Side-chain recognition between a nanobody and a Rickettsia HigA antidote protein

The target is a HigA-family addiction module antidote protein from Rickettsia, the antitoxin of a toxin–antitoxin pair.

Target sequence: MEPMGISQSKLARDIDVPVTRINNIIKHHRSISPDTALRLGKYFNINPRWWMNMQNQYDLELAEDEGWKITEDRIRTFSMAS

Starting nanobody sequence: EVQLVESGGGLVQAGGSLRLSCAASGFTFSAYMMDWYRQAPGKQRVVVASISPLGSTLYSNSVKGRFTISRDNAKNTVYLQMNSLKPEDTAVYYCAAIYGLGGIILAFYWGQGTQVTVSS

The site is largely helical and hydrophobic. Target Trp50, Met54, Gln57 and Tyr58 face the nanobody's CDR2 loop, while target Ile25, Ile26, Phe44 and Trp51 meet CDR3. Numbering is sequential along each chain and follows no antibody scheme.

All structures and binding outcomes here are computed predictions, not experimental measurements. Each variant mutates the parent, meaning the best nanobody so far.

Tyr99Asn, in CDR3, lowers predicted affinity. The tyrosine only grazes target Met4, and the variant cannot be placed reliably, so contacts do not explain the loss. The ring may help shape the loop.

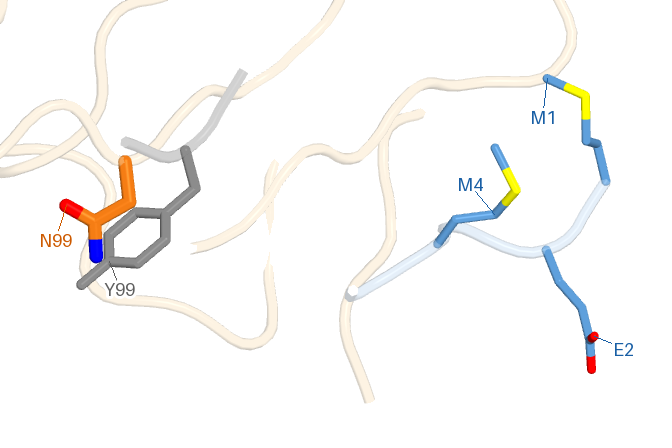
Tyr99Asn beside target Met1, Glu2 and Met4, with the old side chain gray, the new one orange and target residues blue. Only one of the repeated predictions is pictured each time, with dashes for its possible hydrogen bonds; the description keeps to bonds found in a majority of the models.

Tyr99Arg/Ile105Trp is expected to be a weaker binder. In the parent, CDR3 Ile105 rests against target Phe44 and Trp51, where an indole may be too bulky. The new contacts are uncertain, and losing Tyr99 could also be responsible.

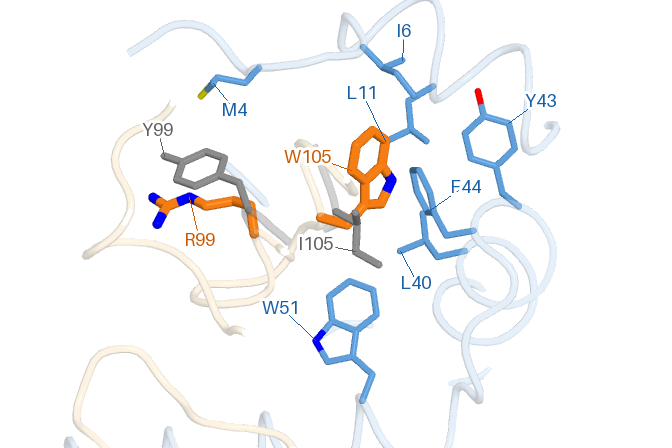
Tyr99Arg/Ile105Trp near target Met4, Phe44 and Trp51.

With Leu54Asn/Phe108Trp, predicted affinity decreases sharply. CDR2 Leu54 lies against target Tyr58, Glu61 and Leu62, and CDR3 Phe108 against target Phe44 and Ile46. No dependable complex emerges. Asparagine may give up hydrophobic contact, or tryptophan may crowd its neighbors.

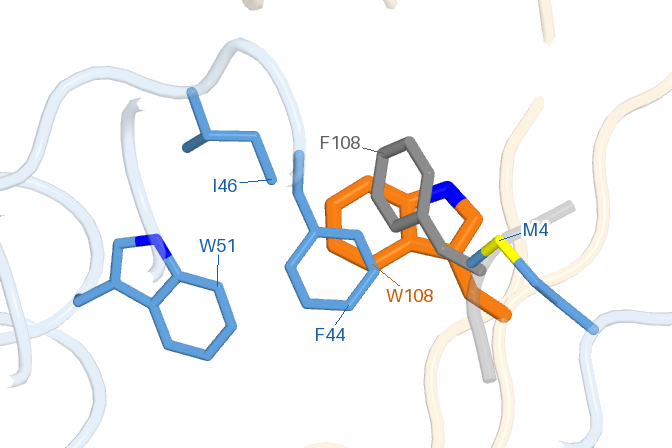
Phe108Trp near target Phe44, Ile46 and Trp51.

Thr28Lys/Ser52Phe is predicted to bind much more weakly. CDR1 Thr28 has no persistent partner, while CDR2 Ser52 brushes target Met54, Tyr58 and Glu61. A phenyl ring may not fit so close to that helix, although the variant's geometry is unresolved and neither mutation is tested alone.

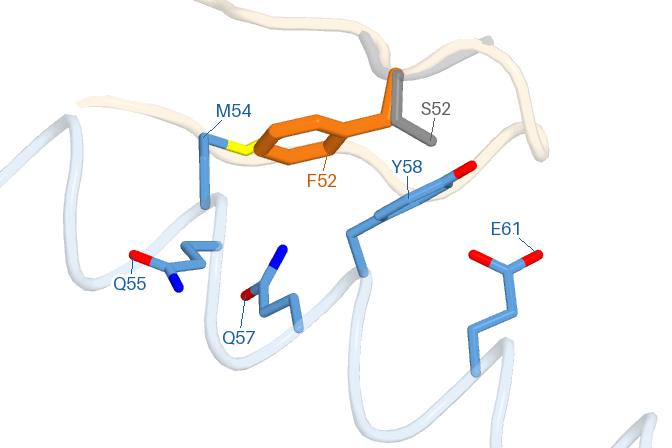
Ser52Phe, overlaid on the parent's pose, near target Met54, Tyr58 and Glu61.

Pro53Lys causes a large decrease in predicted affinity. This CDR2 proline sits against target Tyr58, and the variant has no clear binding position. Proline stacks well on aromatic rings and restrains the backbone, and a flexible lysine probably replaces neither function.

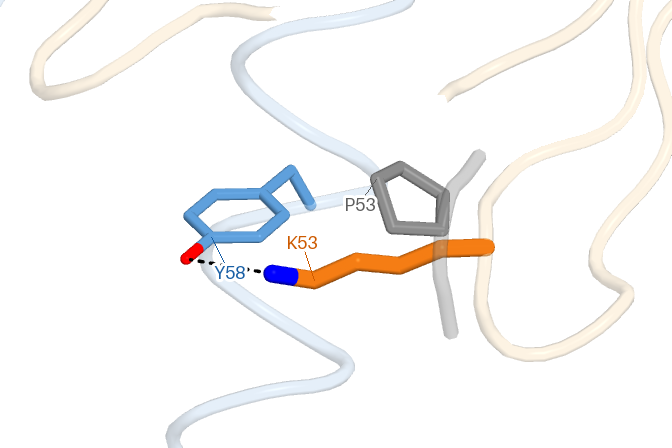
Pro53Lys beside target Tyr58.

For Leu54Tyr/Ile105Met, predicted affinity decreases. Both mutations replace branched aliphatic groups that meet aromatic rings, at target Tyr58 and at target Phe44 and Trp51 respectively. A poorer shape match is plausible, but there is no trustworthy model to locate it.

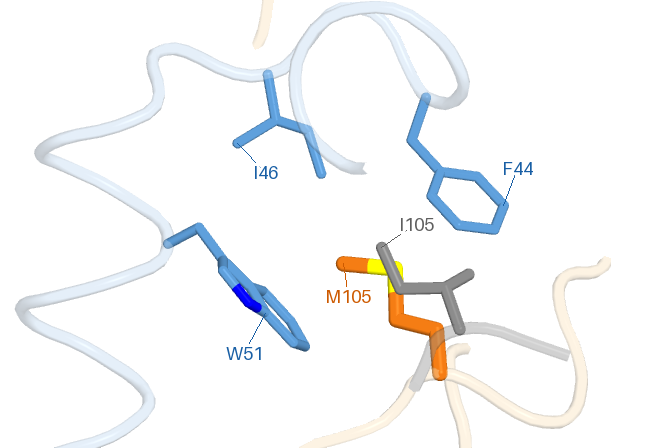
Ile105Met near target Phe44, Ile46 and Trp51.

Ser56His/Ile104Val is expected to be a far weaker binder. CDR2 Ser56 hydrogen-bonds to target Gln57, and CDR3 Ile104 nestles among target Ile22, Ile25, Ile26 and Ile32. Histidine might break the bond and the shorter valine might underfill the cluster, but the new arrangement is unknown.

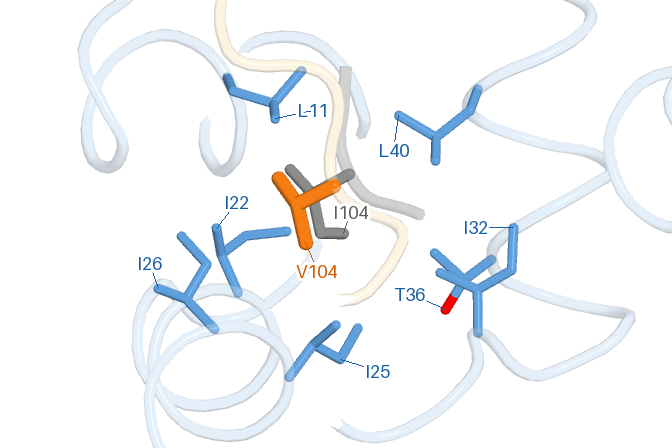
Ile104Val among target Ile22, Ile25, Ile26 and Ile32.

Ser50Arg/Ile105Met greatly reduces predicted affinity. CDR2 Ser50 hydrogen-bonds to target Trp50 and fits against it and Met54, apparently leaving little room for arginine. The variant docks uncertainly, and the methionine may share the blame.

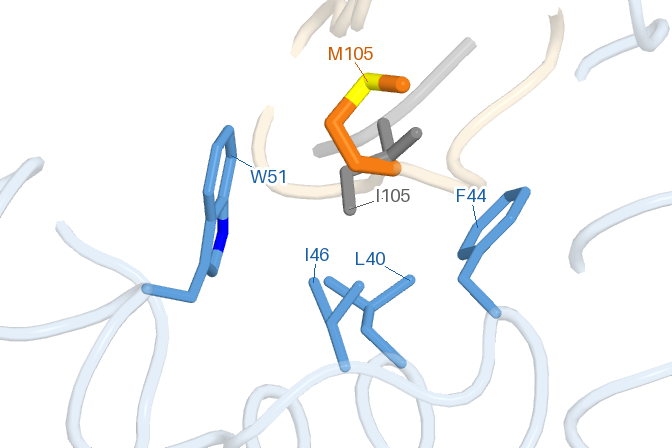
Ile105Met, overlaid on the parent's pose, near target Leu40, Phe44 and Trp51.

With Gly102Asp/Ile105Leu, predicted affinity falls steeply. CDR3 Gly102 only skims target Ile25, Arg30, Ile32 and Gln55. The new contacts cannot be assigned, but partly burying a carboxylate could be costly, as could shifting the branch of residue 105 against target Phe44 and Trp51.

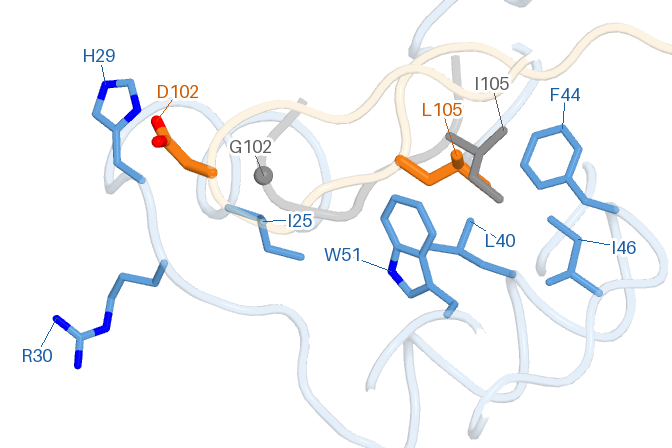
Gly102Asp/Ile105Leu near target Ile25, Arg30, Phe44 and Trp51.

Leu54Phe gives a weaker predicted binder. Leucine's fit against target Tyr58, Glu61 and Leu62 gives way to an ill-defined complex. Since phenylalanine is also hydrophobic, size and shape seem to matter here. The starting design remains the parent.

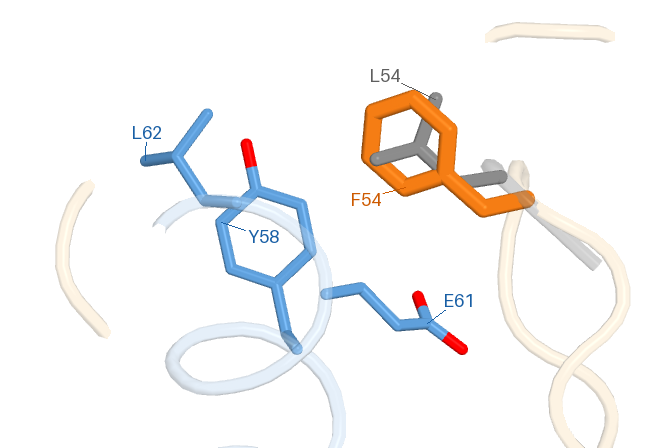
Leu54Phe beside target Tyr58, Glu61 and Leu62.

Gly100Ser, in CDR3, increases predicted affinity. Glycine makes no lasting contact, whereas serine reaches target Trp51. A small side chain probably fills spare room beside the indole and may steady the loop. This variant becomes the parent.

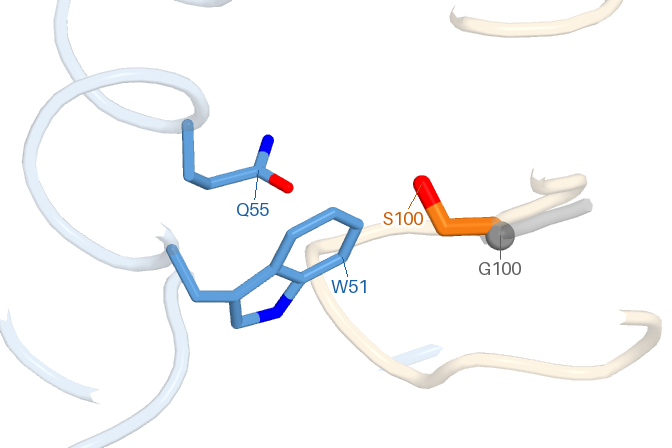
Gly100Ser beside target Trp51 and Gln55.

Ser52Thr/Leu101Ile is expected to be a stronger binder. Like serine in the current parent, Thr52 touches target Tyr58 and hydrogen-bonds to Glu61. CDR3 Ile101 keeps leucine's contact with target Ile26 but loses Met1. Elsewhere, binder Met33 now reaches target Tyr58, and binder Gly102 gains a main-chain hydrogen bond with the backbone of target Ile32. Beta-branching at either position may help settle the loops, and both mutations are carried forward.

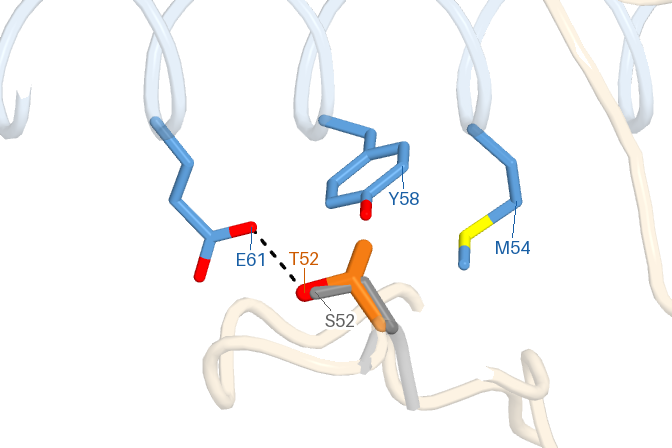
Ser52Thr near target Met54, Tyr58 and Glu61.

With Leu106Val, predicted affinity decreases. This CDR3 residue keeps its backbone hydrogen bond with target Ile6 but trades contact with Ile26 for Pro3. The backbone of binder Thr57 also loses its bond to target Gln57. Valine seems too short to reach the isoleucine cluster, and leucine stays.

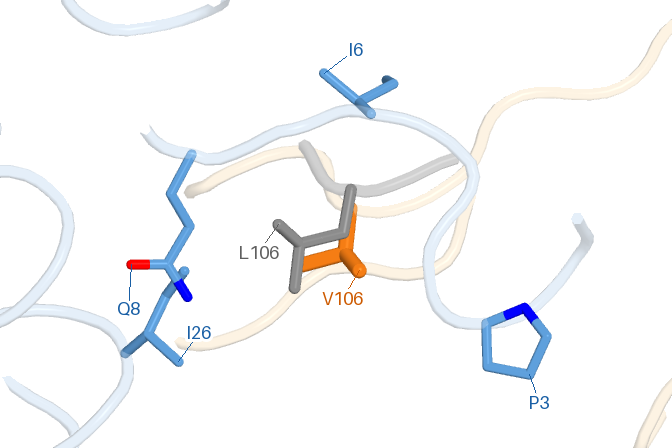
Leu106Val near target Pro3, Ile6 and Ile26.

Ser100Thr/Ile105Leu is predicted to be a much weaker binder. Both parent residues touch target Trp51, so an added methyl or a moved branch could spoil the fit around that ring. The variant yields no reliable structure, and the two effects cannot be separated.

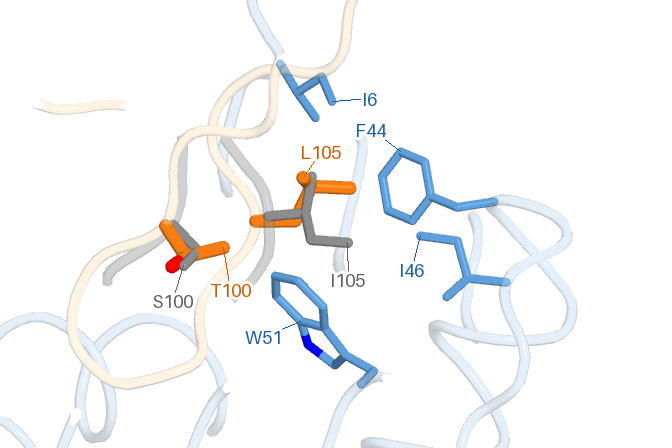
Ser100Thr/Ile105Leu, overlaid on the parent's pose, near target Phe44, Ile46 and Trp51.

Met33Phe/Gly102Asn raises predicted affinity. In CDR1, Phe33 retains methionine's contacts with target Trp51 and Tyr58 and adds Met54. Asn102 gives up glycine's bond with target Ile32, instead hydrogen-bonding to the backbone of Ile25 and Ile26 and resting against Ile25 and His29. Binder Phe27 also gains contact with target Pro3. The ring plausibly covers more hydrophobic surface while the neutral amide caps a helix end. Either could account for the gain, and both enter the parent.

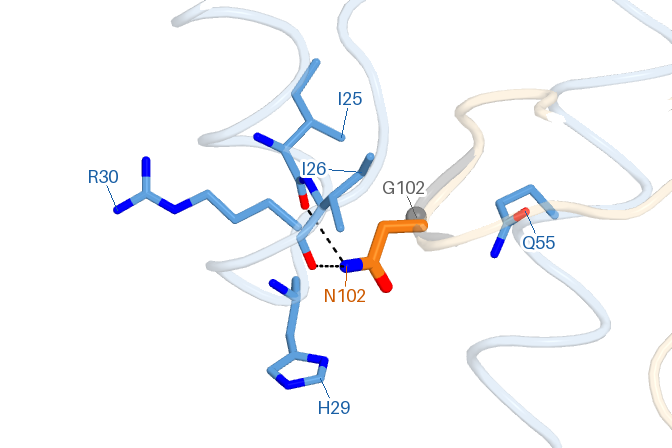
Gly102Asn near target Ile25, Ile26 and His29.

Ile101Met leaves predicted affinity essentially unchanged. Either side chain leans on target Ile26, suggesting that this contact tolerates different hydrophobic shapes. The parent keeps isoleucine.

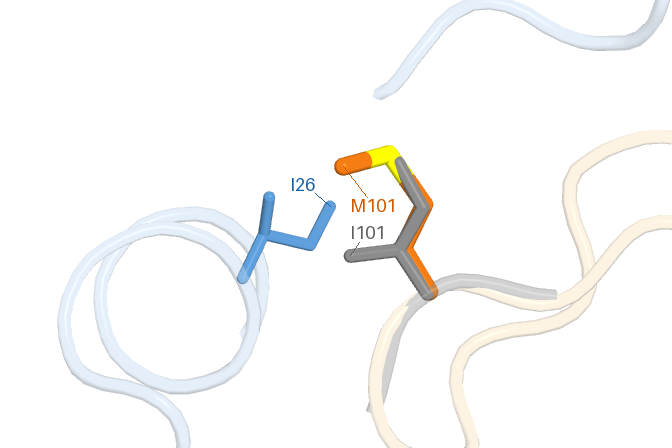
Ile101Met beside target Ile26.

The best design overall is Met33Phe/Ser52Thr/Gly100Ser/Leu101Ile/Gly102Asn. Its interface is modelled with confidence, and it is expected to bind far more strongly than the starting nanobody.

Final sequence: EVQLVESGGGLVQAGGSLRLSCAASGFTFSAYFMDWYRQAPGKQRVVVASITPLGSTLYSNSVKGRFTISRDNAKNTVYLQMNSLKPEDTAVYYCAAIYSINGIILAFYWGQGTQVTVSS

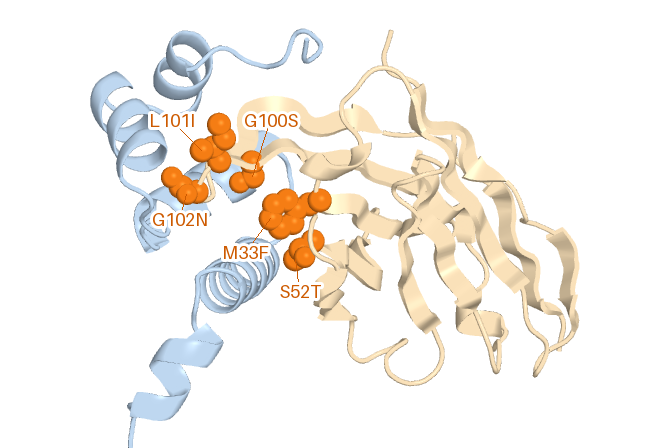
The final complex, with the target pale blue, the binder pale orange and side chains that differ from the start as orange spheres.

The predictions favor a binder whose CDR3 covers the target's hydrophobic surface. Binder Ile101, Ile104 and Leu106 meet the cluster around target Ile26, while binder Ile105 and Phe108 meet target Phe44. Beside target Trp51, a small serine suits binder position 100. Phe33 and Asn102 are favored as a pair, supplying an aromatic face and an amide for the target's backbone, and Thr52 and Ile101 are likewise supported only together. In CDR2, the favored pattern is small hydroxyl side chains at 50, 52 and 56, bonding to target Trp50 and Glu61, with Pro53 and Leu54 against target Tyr58.

Single mutations argue against lysine at binder position 53, phenylalanine at 54, asparagine at 99 and valine at 106. Paired mutations caution, less directly, against bulky residues at 50, 52 and 56, aspartate at 102, enlarging Ser100 or Phe108, shortening Ile104 and replacing Ile105. Overall, the predictions favor keeping the closely fitted hydrophobic contacts and making modest additions around them.